# Fitting a helical minibinder to AP complex subunit sigma

How can a small protein cover exposed hydrophobic side chains while also satisfying the charges around them? This site on AP complex subunit sigma poses that problem: leucine, isoleucine and phenylalanine project from a helical surface, with both acidic and basic residues nearby. All structures and binding effects described here come from computational prediction, not from laboratory measurement.

Target sequence: MMLFMLLFSRQGKLRLQKWYMAYPDKVKKKITRELVTTILARKPKMCSFLEWKDCKIVYKRYASLYFCCAIEQNDNELLTLEIIHRYVELLDKYFGSVCELDIIFNFEKAYFILDELLIGGEIQETSKKNVLKAIASQDLLQEQEEFFYSLQ

Starting binder: GRIERLKRLVKIAFRRQQRAQHRIFRARREALMASPGATPEKEDALLDEADVFMADLRAVYRRQIAALDEEERQ

The 74-residue binder meets the site with two helices. Helix 1 crosses the target's Leu101, Asp102 and Phe105 and reaches its Glu146 and Tyr149. Helix 2 covers target Ile104 and faces target Arg10, Lys13 and Arg15.

Each step mutates the parent sequence, meaning the best binder so far, and is compared with it. Mutations are carried forward only when the variant ranks higher.

## Step 1: R26Q+D44Y

Binder Arg26, on helix 1, forms a salt bridge with target Asp102 and hydrogen bonds to the target backbone at Phe95, Gly96 and Ser97. Binder Asp44, on helix 2, pairs with target Arg10. How does R26Q+D44Y affect binding strength?

Prediction: Binding strength decreases.

Gln26 hydrogen bonds to Asp102 but lets go of the backbone, and both Tyr44 and binder Glu43 lack a bridge to Arg10. Lost charge pairing is the likely cost, though neither mutation can be singled out.

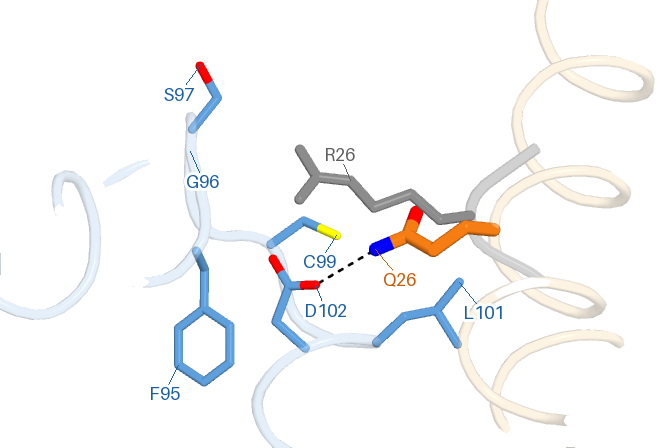
R26Q near target Phe95, Gly96, Ser97 and Asp102, with the old side chain gray, the new one orange and target residues blue. Dashes in these pictures mark polar contacts in a single prediction; the text follows the consensus of the predictions, so the two can differ.

## Step 2: H22Y

Binder His22, on helix 1, hydrogen bonds to target Asp102 and Asn106 and rests against Phe105. Would H22Y make this a poorer binder?

Prediction: No, about as good as before.

Tyrosine keeps the Asp102 bond and the Phe105 contact, while the Asn106 bond and some contacts elsewhere disappear. Another ring that donates a hydrogen bond seems an adequate substitute.

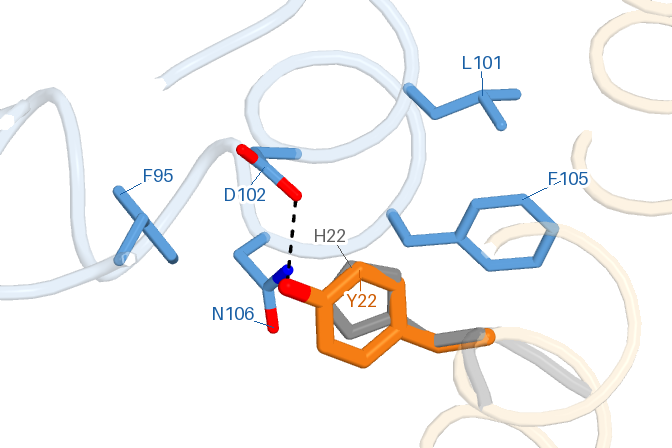
H22Y beside target Asp102, Phe105 and Asn106.

## Step 3: H22S

The same histidine, spanning target Asp102, Phe105 and Asn106, now becomes serine. Is H22S favourable or unfavourable for binding?

Prediction: Unfavourable.

Ser22 still touches Phe105 but bonds to neither polar partner. Serine and tyrosine both carry a hydroxyl, so the difference probably lies in the reach and surface that a ring supplies.

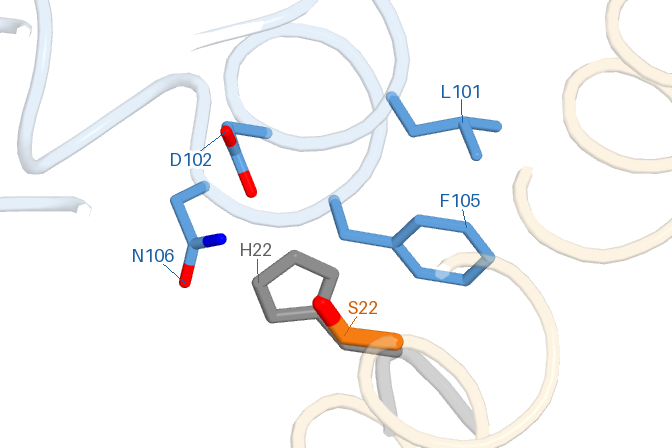
H22S with target Asp102, Phe105 and Asn106.

## Step 4: Q18R+Q21G

On helix 1, binder Gln18 and Gln21 both lie against target Phe105, and Gln18 hydrogen bonds to its backbone. What does Q18R+Q21G do to binding strength?

Prediction: Binding strength increases.

Arg18 stays against Phe105 without the hydrogen bond, and Gly21 only grazes it. These contacts do not explain the gain, although a positive charge may suit the nearby target Glu108. Both mutations enter the parent sequence.

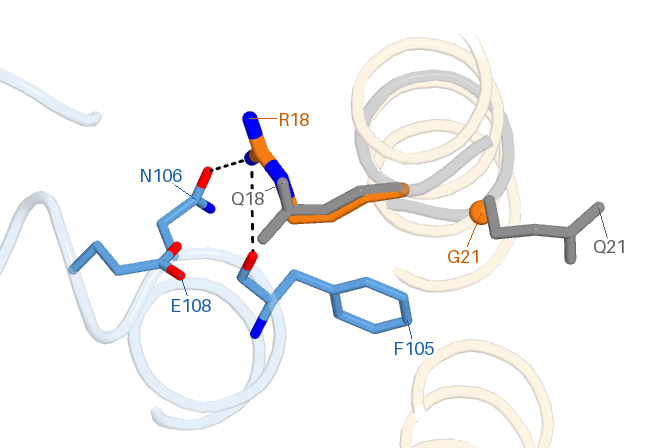
Q18R+Q21G near target Phe105, Asn106 and Glu108.

## Step 5: R18S+D51E

Binder Arg18 leans on target Phe105, while binder Asp51, on helix 2, forms salt bridges with target Lys13 and Arg15. With R18S+D51E, would the binder be poorer?

Prediction: Yes, it would be poorer.

Ser18 bonds to the Phe105 backbone, and Glu51 keeps both bridges, but binder Ala50 loses touch with target Ile104. Either the missing arginine or the longer acid could be responsible.

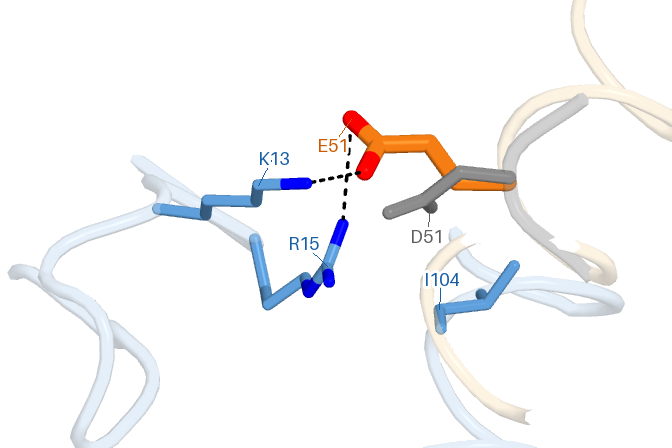
D51E beside target Lys13, Arg15 and Ile104.

## Step 6: R15K+F25Y

On helix 1, the binder's own Arg15 touches target Gln142 and pairs with Glu145 and Glu146. Binder Phe25 covers target Leu101 and Phe105. Does R15K+F25Y favour or disfavour binding?

Prediction: It disfavours binding.

Lys15 loses the salt bridges, while Tyr25 keeps both hydrophobic partners. The cost could come from weaker pairing or from a hydroxyl in nonpolar surroundings; this step alone cannot tell.

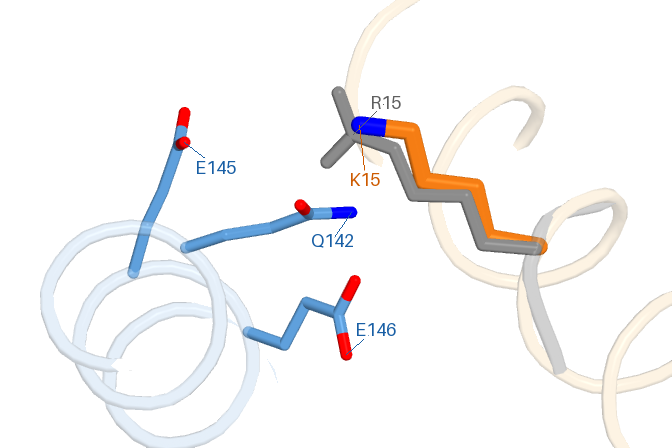
R15K facing target Gln142, Glu145 and Glu146.

## Step 7: R8K

Binder Arg8, early in helix 1, lies against target Tyr149 and hydrogen bonds to it. What impact does R8K have on binding strength?

Prediction: Binding strength is essentially unaffected.

Lys8 makes both kinds of contact. A long chain ending in a hydrogen bond donor appears sufficient.

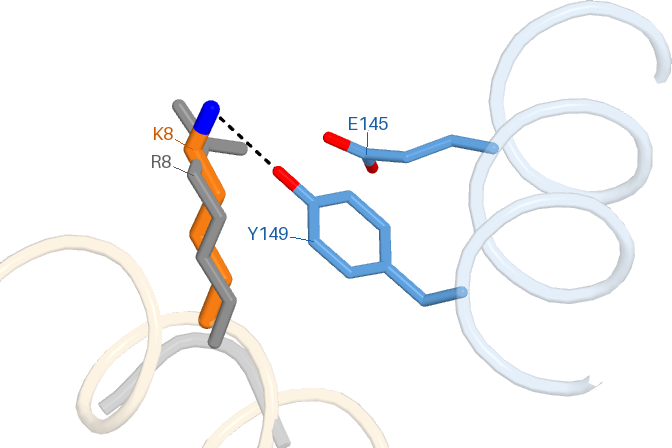
R8K near target Glu145 and Tyr149.

## Step 8: D51L

Binder Asp51 pairs with target Lys13 and Arg15. Suppose leucine, similar in shape but nonpolar, takes its place. Would the binder become poorer?

Prediction: Yes, far poorer.

Leu51 reaches target Ile104, but both salt bridges vanish. The new hydrophobic contact probably cannot repay the loss of a countercharge beside two basic side chains.

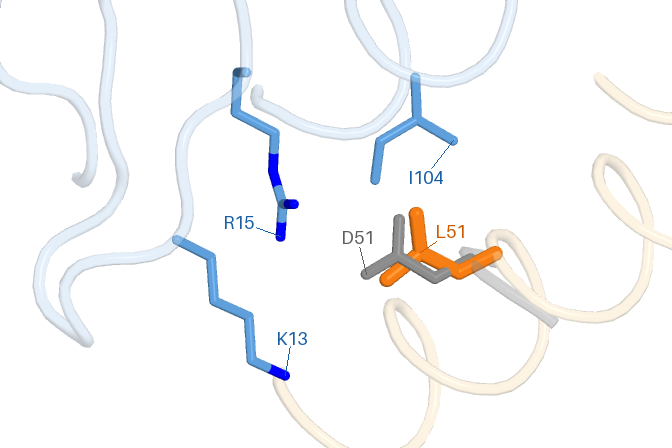
D51L among target Lys13, Arg15 and Ile104.

## Step 9: R26E

Binder Arg26 bonds to the target backbone from Phe95 to Ser97, touches Cys99 and pairs with Asp102. Is reversing its charge with R26E favourable or unfavourable?

Prediction: Strongly unfavourable.

Glu26 cannot donate those hydrogen bonds, and it places a negative charge close to Asp102. Repulsion on top of lost contacts plausibly explains the size of the drop.

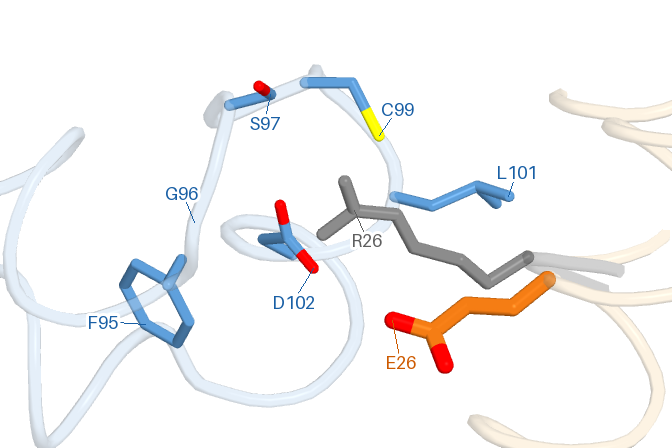
R26E near target Phe95, Gly96, Ser97 and Asp102.

## Step 10: A50F

Binder Ala50, on helix 2, sits against the hydrophobic target residues Ile104 and Phe105. How does A50F change binding strength?

Prediction: Binding strength decreases sharply.

The binder can no longer be placed reliably on the target, so its new contacts are unknown. A likely reason is that a phenyl ring cannot fit where a methyl group already meets the target.

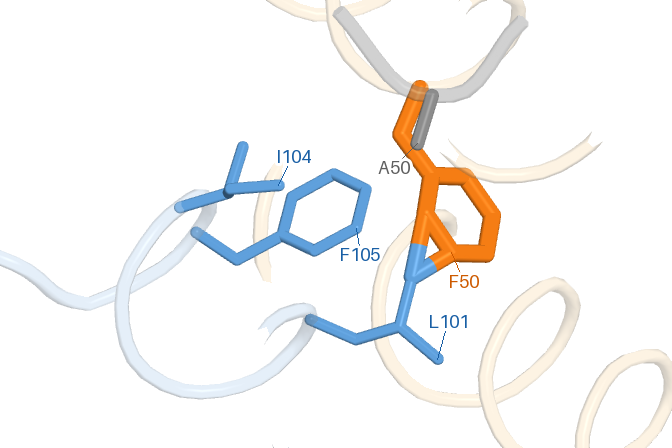
A50F with target Leu101, Ile104 and Phe105.

## Step 11: L47N

Binder Leu47, on helix 2, contacts target Glu100, Leu101 and Ile104. Would L47N leave a poorer binder?

Prediction: No, a better one.

Asn47 gives up Leu101 but stays against Glu100 and Ile104, adding a hydrogen bond to Glu100. An amide seems to suit this border between nonpolar and charged surface, even though binder Asp44 now sits near the like charge of Glu100. L47N joins the parent sequence.

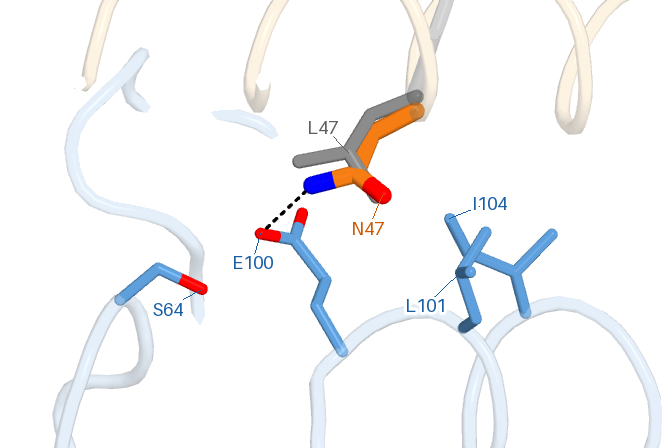
L47N beside target Glu100, Leu101 and Ile104.

## Step 12: P40D

Binder Pro40, early in helix 2, accepts a hydrogen bond from target Arg10 through its backbone. Is P40D favourable or unfavourable for binding?

Prediction: Neither; it looks neutral.

Asp40 keeps that bond and adds a salt bridge. Binder Glu43 and Asp44 already pair with Arg10, so another acid may be redundant. Proline stays.

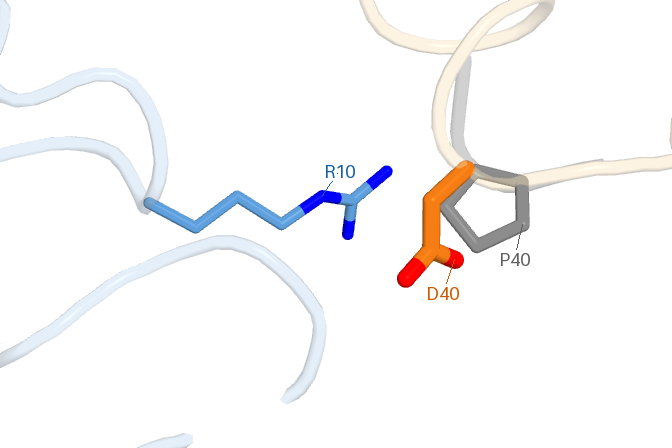
P40D next to target Arg10.

## Step 13: R58I

Binder Arg58, on helix 2, rests on target Phe107; its bond to the target's Ile104 backbone has been absent from the parent sequence since step 4. What is the effect of R58I on binding strength?

Prediction: Binding strength increases.

Ile58 also rests on Phe107, and a nonpolar side chain plausibly covers the ring at a lower cost in shedding water. Elsewhere, binder Arg18 gains a bridge to target Glu108, and binder Arg26 regains its bond to target Ser97. R58I is carried forward.

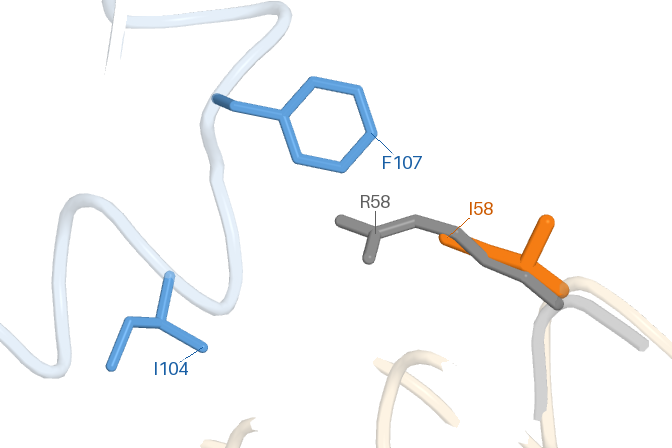
R58I beside target Ile104 and Phe107.

## Step 14: R29Y+D51V

Binder Arg29, on helix 1, lies across target Cys99 and Leu101, while binder Asp51 bridges target Lys13 and Arg15. Would R29Y+D51V give a poorer binder?

Prediction: Yes, a poorer one.

Tyr29 keeps the same neighbours. Val51 touches target Ile104 but forms no bridges, and binder Asp48 also releases target Gln11 and Lys13. Step 8 makes the missing acid the likelier cause, although tyrosine's share is unknown.

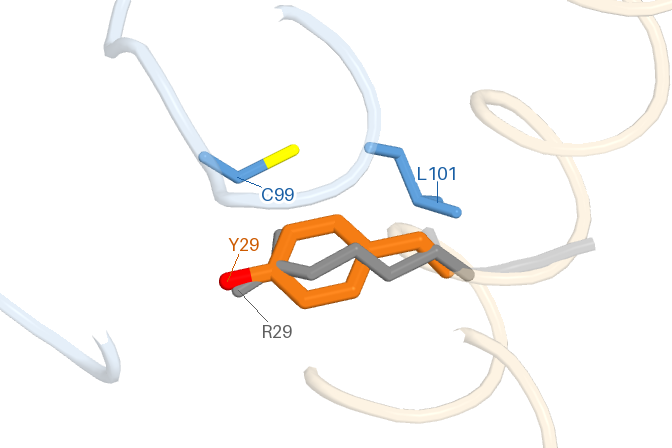
R29Y near target Cys99 and Leu101.

## Step 15: L9K

Binder Leu9, on helix 1, touches target Tyr149. Does L9K help or hinder binding?

Prediction: Neither; it appears neutral.

Lys9 maintains the contact, presumably because its hydrocarbon stem can stand in for leucine while its charged tip stays in water.

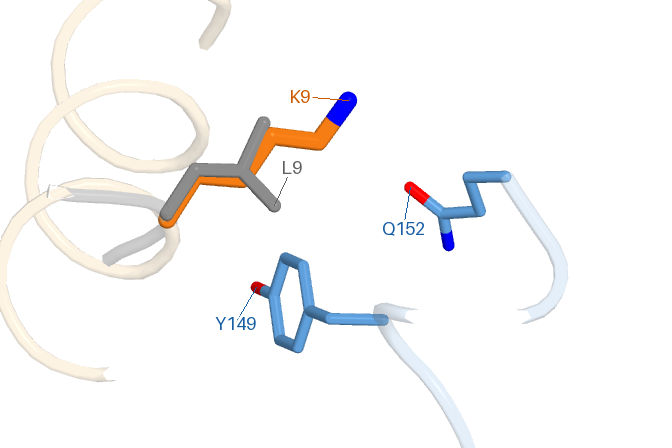
L9K with target Tyr149 and Gln152.

## Step 16: R29P+D48L

Binder Arg29 contacts target Cys99 and Leu101. Binder Asp48, on helix 2, hydrogen bonds to target Gln11 and pairs with Lys13. How does binding strength respond to R29P+D48L?

Prediction: Binding strength falls steeply.

No dependable bound arrangement emerges. Proline lacks a backbone NH and may distort helix 1, while leucine cannot make aspartate's polar contacts. Either or both could account for the result.

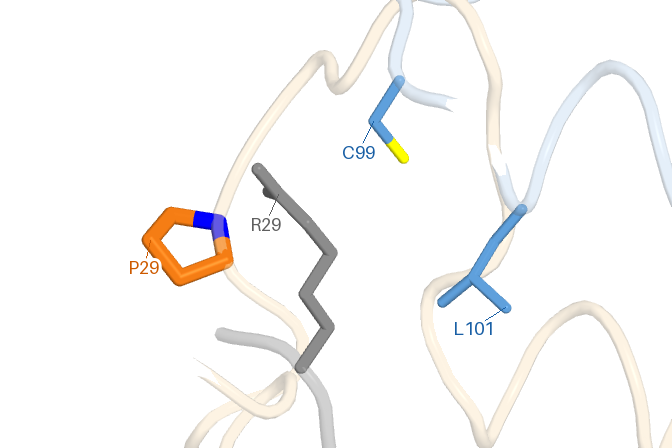
R29P near target Cys99 and Leu101, with the variant overlaid on the parent's pose.

## Step 17: R15K

Binder Arg15, which touches target Gln142 and bridges Glu145 and Glu146, now changes on its own. Would R15K make the binder poorer?

Prediction: No, about as good as before.

Lys15 only brushes Gln142 and Glu146, so those bridges seem dispensable, at least while a positive charge remains. This points toward F25Y as the liability in step 6, though the parent sequence has since changed.

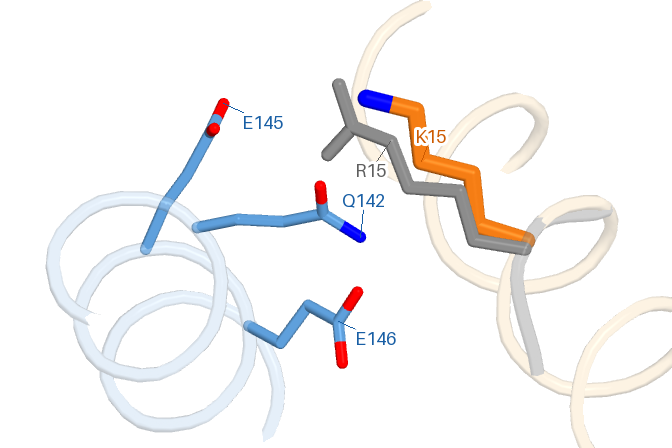
R15K beside target Gln142, Glu145 and Glu146.

## Step 18: P40S+A50W

The backbone of binder Pro40 bonds to target Arg10, and binder Ala50 meets target Ile104 and Phe105. Is P40S+A50W favourable or unfavourable for binding?

Prediction: Strongly unfavourable.

The modelled complex is too uncertain to read contacts from. Since position 40 tolerates aspartate and position 50 fares badly with phenylalanine, crowding by tryptophan is the likelier explanation.

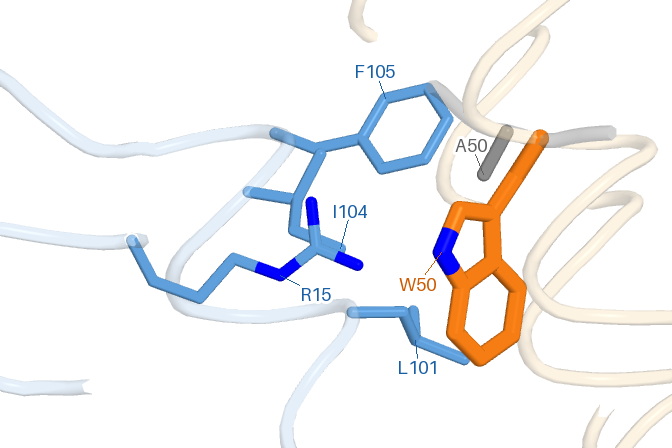
A50W among target Arg15, Leu101, Ile104 and Phe105.

## The design with Q18R+Q21G+L47N+R58I

The best design carries the mutations from steps 4, 11 and 13. It is predicted to bind far better than the starting binder, and its interface is modelled with confidence.

Final binder: GRIERLKRLVKIAFRRQRRAGHRIFRARREALMASPGATPEKEDALNDEADVFMADLIAVYRRQIAALDEEERQ

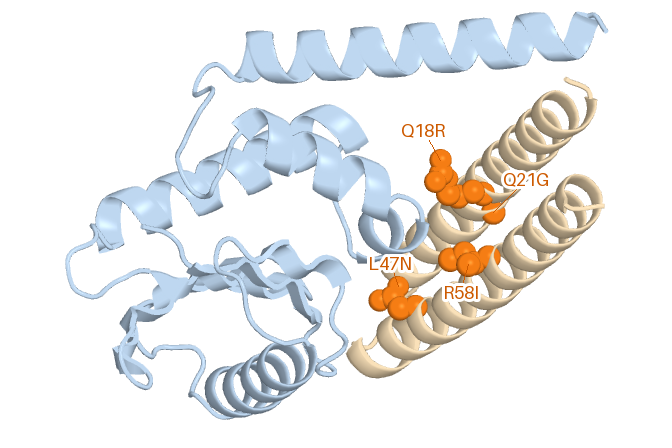
The whole final complex, with the target pale blue, the binder pale orange and side chains that differ from the start as orange spheres.

## What this target wants from a binder

The predictions favour a close-fitting cover for target Leu101, Ile104, Phe105 and Phe107, supplied by binder Phe25, Ala50, Phe53, Met54 and Ile58. Position 50 does best small, and position 58 prefers isoleucine to arginine.

Around that centre, they favour matched polar groups: binder Arg26 for target Asp102 and the nearby backbone, a hydrogen-bonding ring at position 22, Asn47 for target Glu100, and Asp51 for target Lys13 and Arg15. Binder Arg18 and Gly21 are favoured as a pair. The acids at 44 and 48 look worth keeping, although they change only alongside other mutations. Binder positions 8, 9 and 15 accept lysine, and 40 accepts aspartate, without predicted gain.

The predictions argue against a bulky ring at binder position 50, an acid at 26, a nonpolar residue at 51 and serine at 22, and less directly against proline at 29 and tyrosine at 25.